Biochemist: The target is a bacterial GNAT family N-acetyltransferase, possibly just one domain of it. Where does our 65-residue minibinder sit?

Target: MNPSIRTARLSDIPAIMALRLNVRENRLQDPGRITQACYLSYLTGRRRTWVAEDETQLLGFVCSDRDDARIWALFIAPESEGKGIGKALLQQAVDWLHAGGCHKLQLSTEPGTRAEGFYRHLGWQSLGLTEEGEVGFLLTSPSD

Starting binder: MEFTPEIVAKHEYNHKMSIELFDELVKNASKYTDEEQLDLLAKAIEFYDSDLAYLKAYRKWRRAQ

Predicted starting complex, target first:
């Protein structure tokens, strides 16, 4: 049984929010800071969200933004980690950003986490700490 | 940029509209086809983004005071 990746729908938002609250790293200190409206705003237009799922549950999601050339969120359910789902979701978002003309892609993540090592392994360049205390990363298009 | 009563009123309208449209979608999605849901969502996001742009500009203006 293989997980599939598709664009997120409005009905996915509760599961996305629940998954975000249950991760073991990059935990939200204040869950109310990221509102339902924020996740809804990533569903269409200049932003896009994809989900990875099997027949019974959401396994992960990725949110990206063509206005900022940014991957805003990428999270995998703890029980689904280590199965290549994160890499597949990331590639989906990267491909979509490239198709929209974004060639210098950015993201940030909590320092000292497995996510930091994940991005370095996939060729993202560390930009050091942001004002918020996260590590910034840059991916430049292979053609330049 | 000046924060005139007209600009403040536009921000308040954009904020109200985004909340109303998102709430309508969350509570009443089944009344709409998939295409109608996407159209409403796109409009809600338009208002949401306008409200965010206002807040960003206002914060920048406040720091310069």

Structural biologist: On a mostly helical patch of the target, including Leu10 and the stretch from Gln36 to Thr44, with Arg9 and Arg47 alongside. The binder uses its first two helices. Every structure and outcome here is computed, with none measured in an assay.

Biochemist: What does L21K/F22M/D34E do?

Structural biologist: It ranks far better and becomes the current lead. Met22 covers the target's Ala37, Leu40 and Ser41, as Phe22 did, but is more flexible. Glu34, longer than aspartate, reaches target Arg9 for a new salt bridge, while position 21 stays off the interface. Binder Ile19 also gains target Ala37, and Asp23 and Val26 gain Gln36. No single mutation can take the credit.

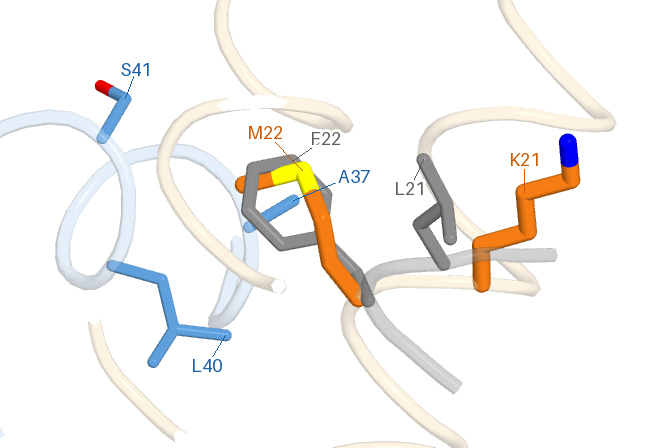
F22M and L21K with target Ala37, Leu40 and Ser41; old side chains are gray, new ones orange and target residues blue. The close-ups each come from a single predicted structure, whose polar contacts are dashed; the discussion ignores those that don't recur across predictions.

Biochemist: And L25I/V26T/E34W?

Structural biologist: Computed binding drops sharply, with no reliable pose. In the lead, Leu25 rests on target Leu10, and Val26 on Gln36 and Leu40. The mutations reshape the first contact, add polarity to the second and remove the charge facing Arg9; any could matter.

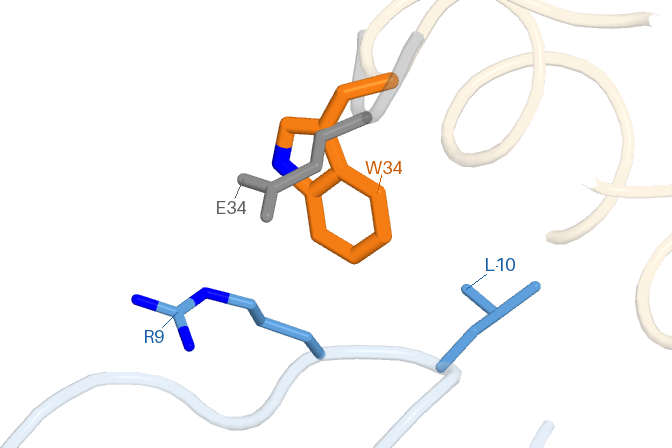
E34W with target Arg9 and Leu10, the mutant laid onto the earlier design's pose.

Biochemist: How about N14D/S30D/E34D?

Structural biologist: It ranks much lower. Asp34 only grazes target Arg9, probably too short for the salt bridge. Binder positions 14 and 30 have no steady contact before or after, though their added charges could also contribute.

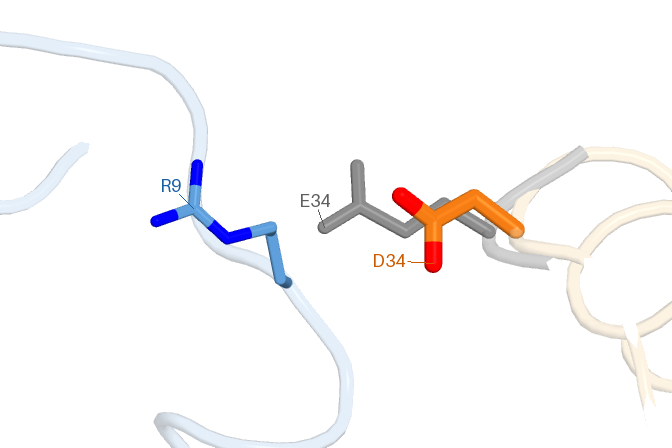
E34D with target Arg9.

Biochemist: What happens with D23K/A42D?

Structural biologist: This is expected to be a far weaker binder, and its placement is uncertain. Asp23 hydrogen-bonded to target Gln36, which lysine may not reproduce. Ala42 just brushed target Thr44, where a carboxylate may be awkward.

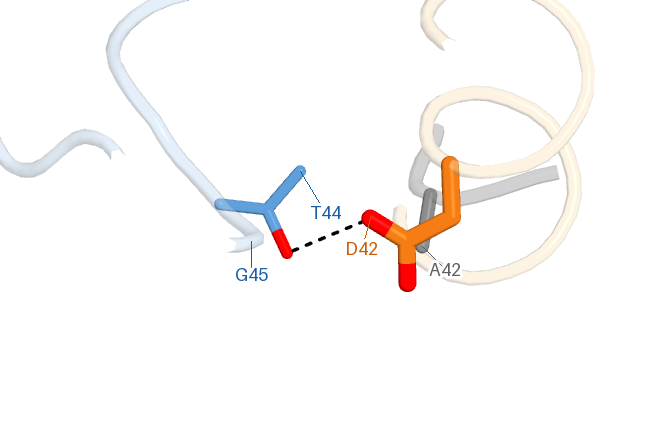
A42D with target Thr44 and Gly45.

Biochemist: And L25P/E34Q/Y48F?

Structural biologist: It ranks far worse, without a trustworthy pose. Proline probably disrupts the first helix where Leu25 met target Leu10. Glutamine lacks the charge to pair with Arg9, and Phe48 lacks the hydroxyl of the tyrosine lying against target Ala37 and Ser41.

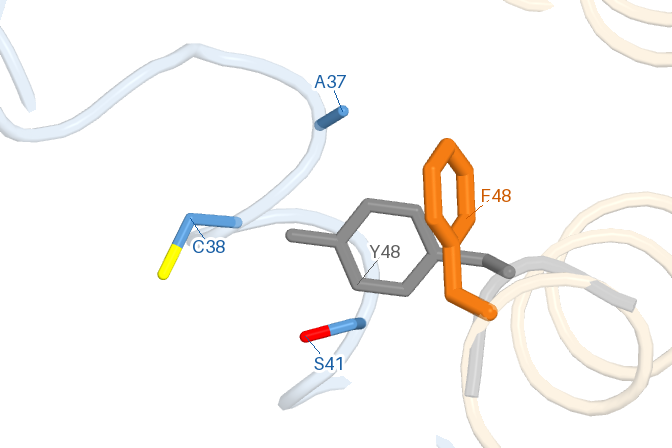
Y48F with target Ala37, Cys38 and Ser41, the mutant laid onto the earlier design's pose.

Biochemist: What about L41R/A42Y?

Structural biologist: Computed binding falls steeply, and no convincing complex emerges. The binder's Leu41 sat against target Leu40, Leu43 and Thr44, a largely nonpolar surface that probably suits arginine poorly. Tyr42 also adds bulk where alanine skimmed Thr44.

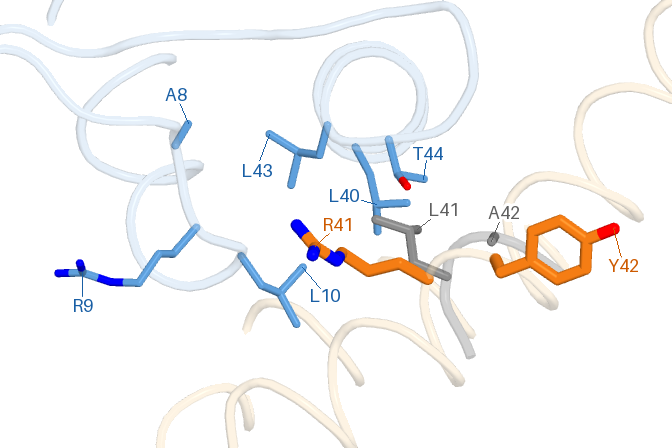
L41R and A42Y with target Arg9, Leu10, Leu40, Leu43 and Thr44.

Biochemist: Where does D23E/E34L/L38M land?

Structural biologist: Far lower than the lead. Met38 settles against target Leu10, which Leu38 hardly reached. But Glu23 loses the hydrogen bond to target Gln36, Leu34 cannot form the Arg9 salt bridge, and Met22 leaves target Ser41. Those losses plausibly outweigh the gain.

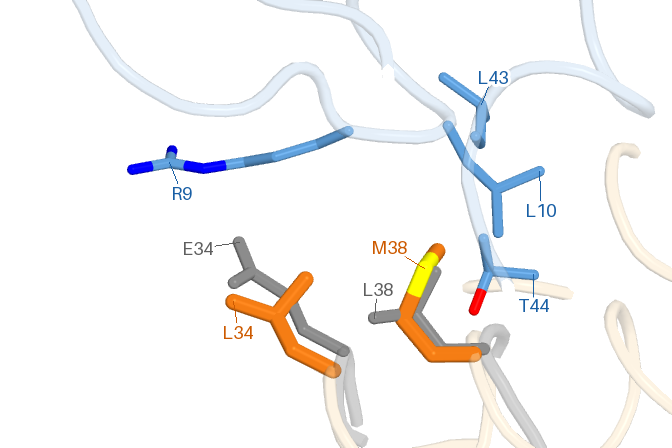
L38M and E34L with target Arg9, Leu10, Leu43 and Thr44.

Biochemist: And L41E/I45Y?

Structural biologist: It ranks much worse, and the pose shifts. Glu41 forms a salt bridge with target Arg9 and a hydrogen bond to the Leu10 backbone, but gives up Leu40 and Thr44. Tyr45 extends from target Ser41 to Thr44 and Gly45. Meanwhile Glu34 loses its bridge, Met22 loses Ser41 and Val26 loses Leu40. The new polar contacts apparently don't repay the rearrangement.

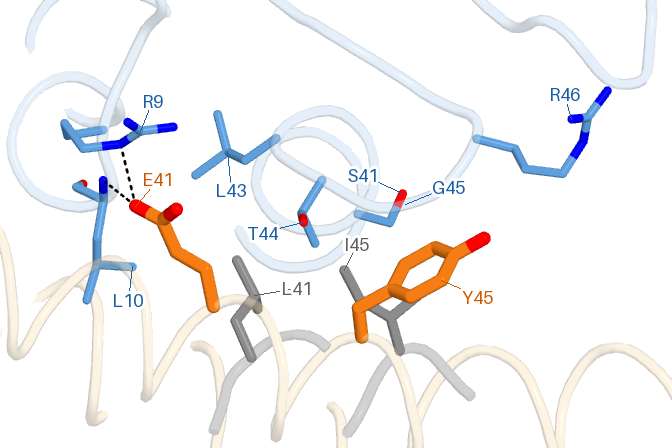
L41E and I45Y with target Arg9, Leu10, Ser41, Leu43, Thr44 and Gly45.

Biochemist: What does M22N/V26R/Y48M give?

Structural biologist: A far weaker expected binder, docked differently. Asn22 moves to target Ile13 and hydrogen-bonds to Tyr39, Arg26 lies on Leu10 and Pro14, and Met48 meets target Met17. Both Met22 and Tyr48 had covered target Ala37 and Ser41, so replacing them may release that anchor.

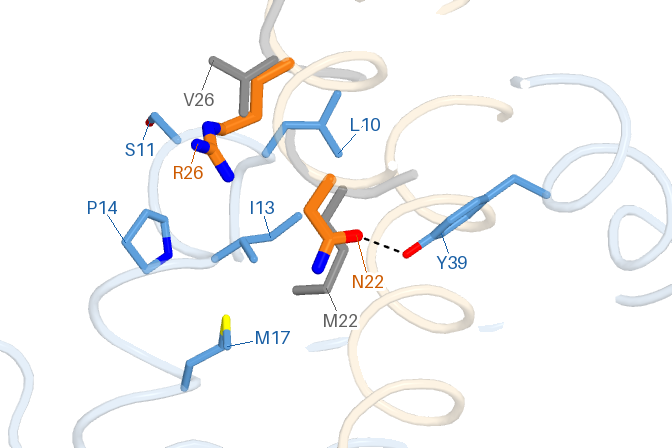
M22N and V26R with target Leu10, Ile13, Pro14 and Tyr39, the old binder laid onto the new pose.

Biochemist: How does M22Y/D23K fare?

Structural biologist: Computed binding goes down a long way, and the pose is unresolved. Tyrosine may be too bulky for Met22's place on target Ala37, Leu40 and Ser41. However, Lys23 again replaces the hydrogen-bond partner of target Gln36, so the cause is ambiguous.

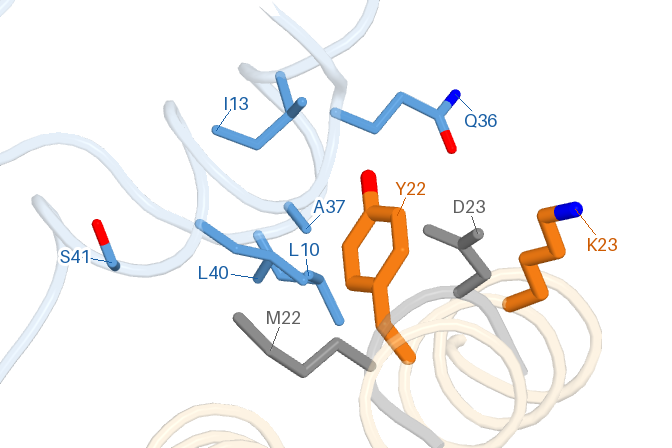
M22Y and D23K with target Gln36, Ala37, Leu40 and Ser41.

Biochemist: And L25H/V26A/Q37R?

Structural biologist: It ranks worse. His25 loses leucine's contact with target Leu10, and the smaller Ala26 keeps Leu40 but not Gln36. The binder's Arg37 touches Leu10, as its glutamine did. Glu34 trades Arg9 for Leu10, including a backbone hydrogen bond. Thinner nonpolar packing from the first helix may be part of the cost.

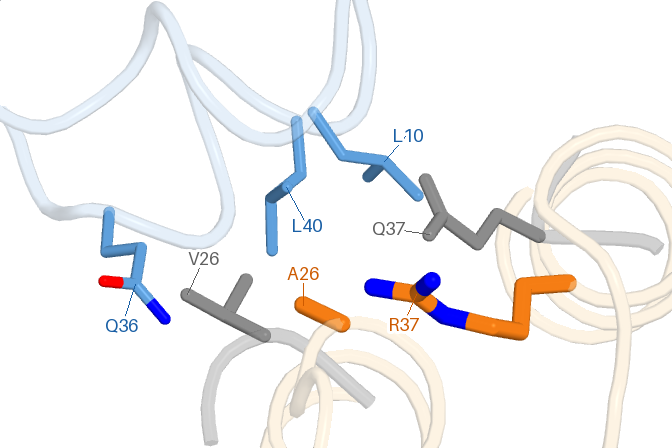
V26A and Q37R with target Leu10, Gln36 and Leu40.

Biochemist: What about D23H/Q37H?

Structural biologist: This mutant ranks far lower and cannot be placed with confidence. Histidine rings may fit poorly where Asp23 bonded to target Gln36 and binder Gln37 lay on Leu10. Every replacement of Asp23 so far has fared badly, though always alongside other mutations.

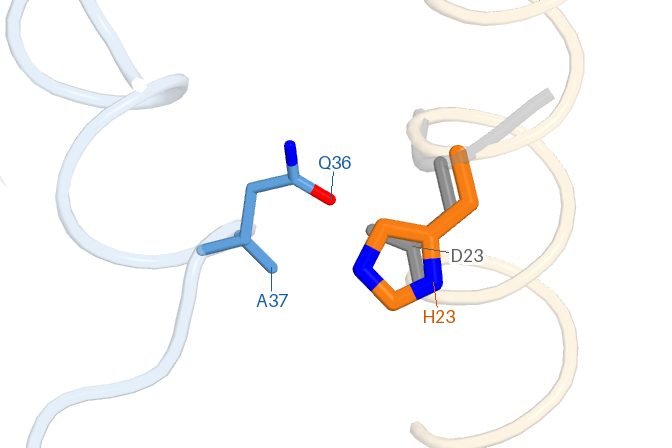
D23H with target Gln36 and Ala37.

Biochemist: And Y13A/L41M?

Structural biologist: Computed binding goes up, making this the current lead. Met41 keeps target Leu40 and Leu43 and swaps Thr44 for Leu10. Binder Val26 leaves Leu40 for target Ile13 and Pro14, and Ala29 gains Leu10. The Glu34 salt bridge disappears, so it is dispensable here. Nonpolar packing may compensate, although Y13A, with no steady contact either way, could act indirectly.

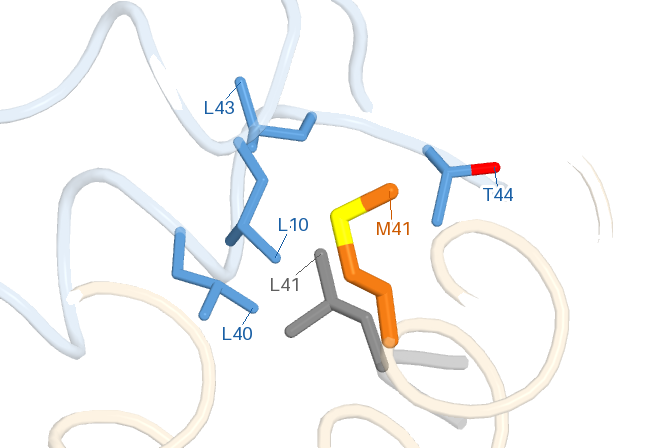
L41M with target Leu10, Leu40, Leu43 and Thr44.

Biochemist: What does A29L/I45V do to that lead?

Structural biologist: The mutant ranks far worse. Leu29 touches target Leu10 and Ser11 just as alanine did. Val45 keeps Leu40 and Ser41 and adds Thr44, while Met22 loses Ser41. These modest contact changes don't explain so large a drop.

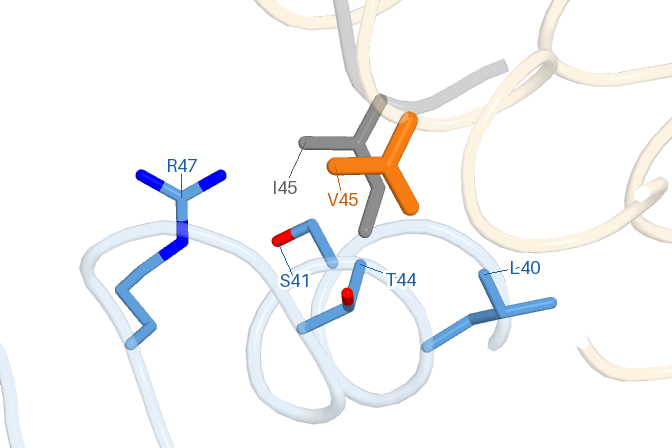
I45V with target Leu40, Ser41, Thr44 and Arg47.

Biochemist: And V26L/M41L/I45V?

Structural biologist: It is expected to be a stronger binder and becomes the current lead. Leu26 trades target Ile13 for Leu10, keeping Pro14 and Gln36. Leu41 spans Leu10, Leu40, Leu43 and Thr44, and Val45 sits on Ser41 and Thr44. Glu34 regains its Arg9 bridge, and Leu38 gains Leu10 as Ala29 leaves it. Since valine works here, Leu29 looks the likelier problem in the previous mutant.

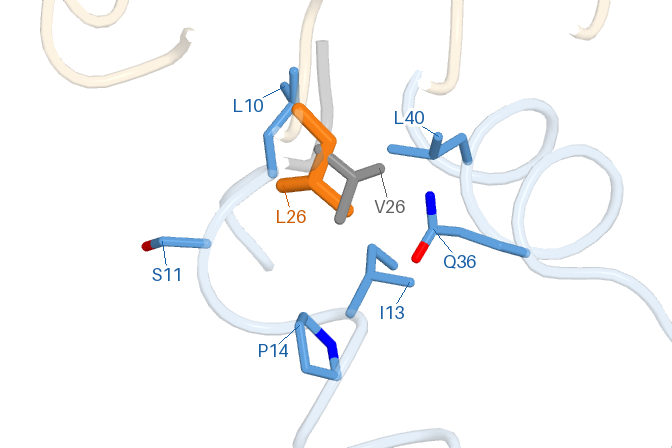
V26L with target Leu10, Ile13, Pro14, Gln36 and Leu40.

Biochemist: How about M22Y/L26V/V45I?

Structural biologist: It ranks much lower, with no dependable pose. Val26 and Ile45 both served in earlier leads, so suspicion falls on Tyr22. Even with Asp23 intact, the ring may not fit over target Ala37, Leu40 and Ser41.

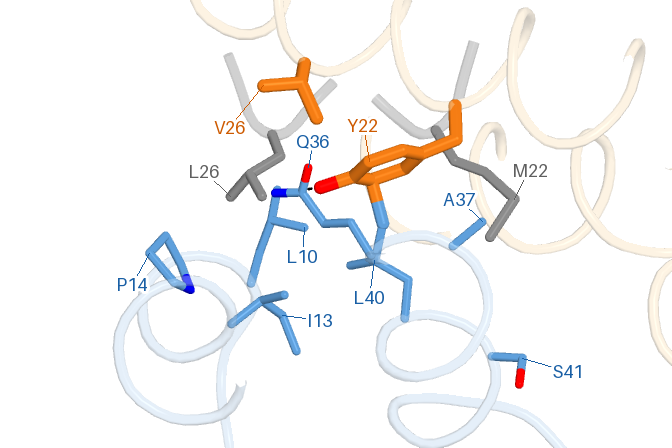
M22Y and L26V with target Leu10, Pro14, Gln36, Ala37, Leu40 and Ser41.

Biochemist: And L26R/A42L/D49N?

Structural biologist: Computed binding is far down, and the docking is uncertain. Arginine puts charge where Leu26 met target Leu10 and Pro14, Leu42 adds bulk beside Thr44, and Asn49 removes the charge that paired with target Arg47. Their effects can't be separated.

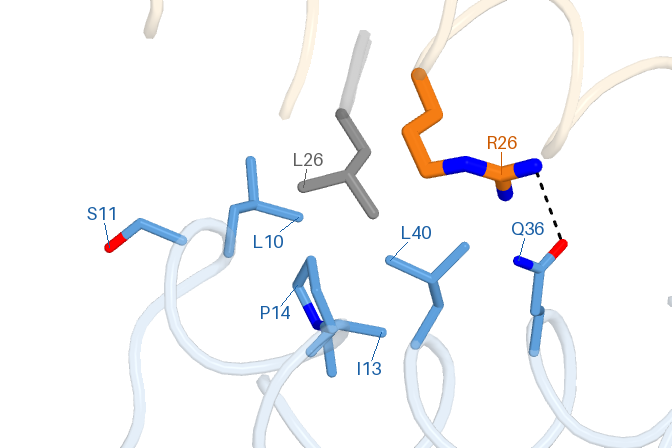
L26R with target Leu10, Ile13, Pro14 and Gln36.

Biochemist: What about H15F/M22F/L41M?

Structural biologist: It ranks far worse, again without a credible pose. Binder His15 had no steady contact, and Met41 was tolerated earlier. Phe22 did pack on target Ala37, Leu40 and Ser41 in the starting design, but that design also ranks well below those early Met22 leads, hinting that methionine fits better.

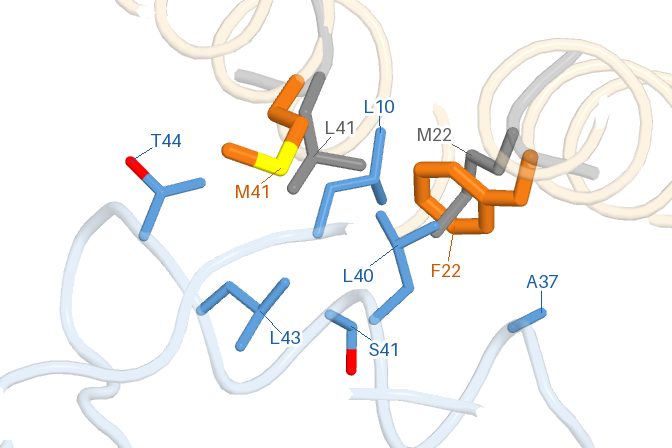
L41M and M22F with target Leu10, Ala37, Leu40, Ser41, Leu43 and Thr44.

Biochemist: Which design is best overall?

Structural biologist: The lead reached with V26L/M41L/I45V, which carries Y13A/L21K/F22M/V26L/D34E/I45V relative to the start. It ranks far better than the start, with a confidently predicted interface.

Final binder: MEFTPEIVAKHEANHKMSIEKMDELLKNASKYTEEEQLDLLAKAVEFYDSDLAYLKAYRKWRRAQ

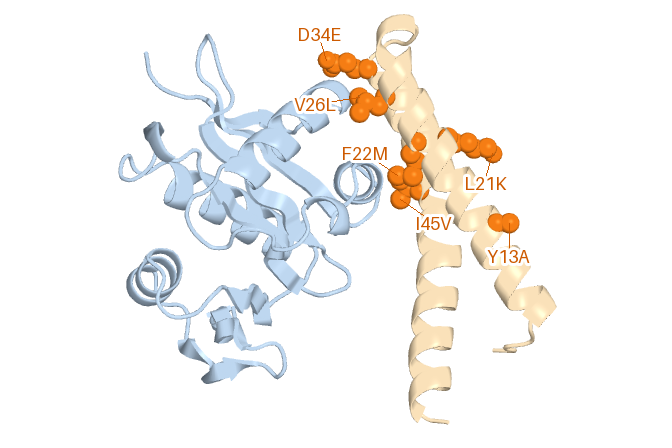
The whole final complex, target pale blue and binder pale orange, with side chains that differ from the start as orange spheres.

Biochemist: So what does this target want from a binder?

Structural biologist: The predictions favor a mostly aliphatic core. Binder Met22 covers target Ala37, Leu40 and Ser41, flanked by Ile19 and Tyr48. Leu25, Leu26, Gln37 and Leu38 gather around target Leu10, while leucine or methionine at binder position 41 reaches Leu40 and Leu43, and valine or isoleucine at 45 meets Ser41.

They also favor acidic partners around that core: Asp23 for target Gln36, Asp49 for Arg47 and Glu34 for Arg9, although one lead manages without that last bridge. They disfavor aromatic rings at binder position 22, charges at 26 or 41, replacing Leu25 or Asp23, and enlarging Ala29 or Ala42. Because the mutations came in groups, each of these preferences remains an inference.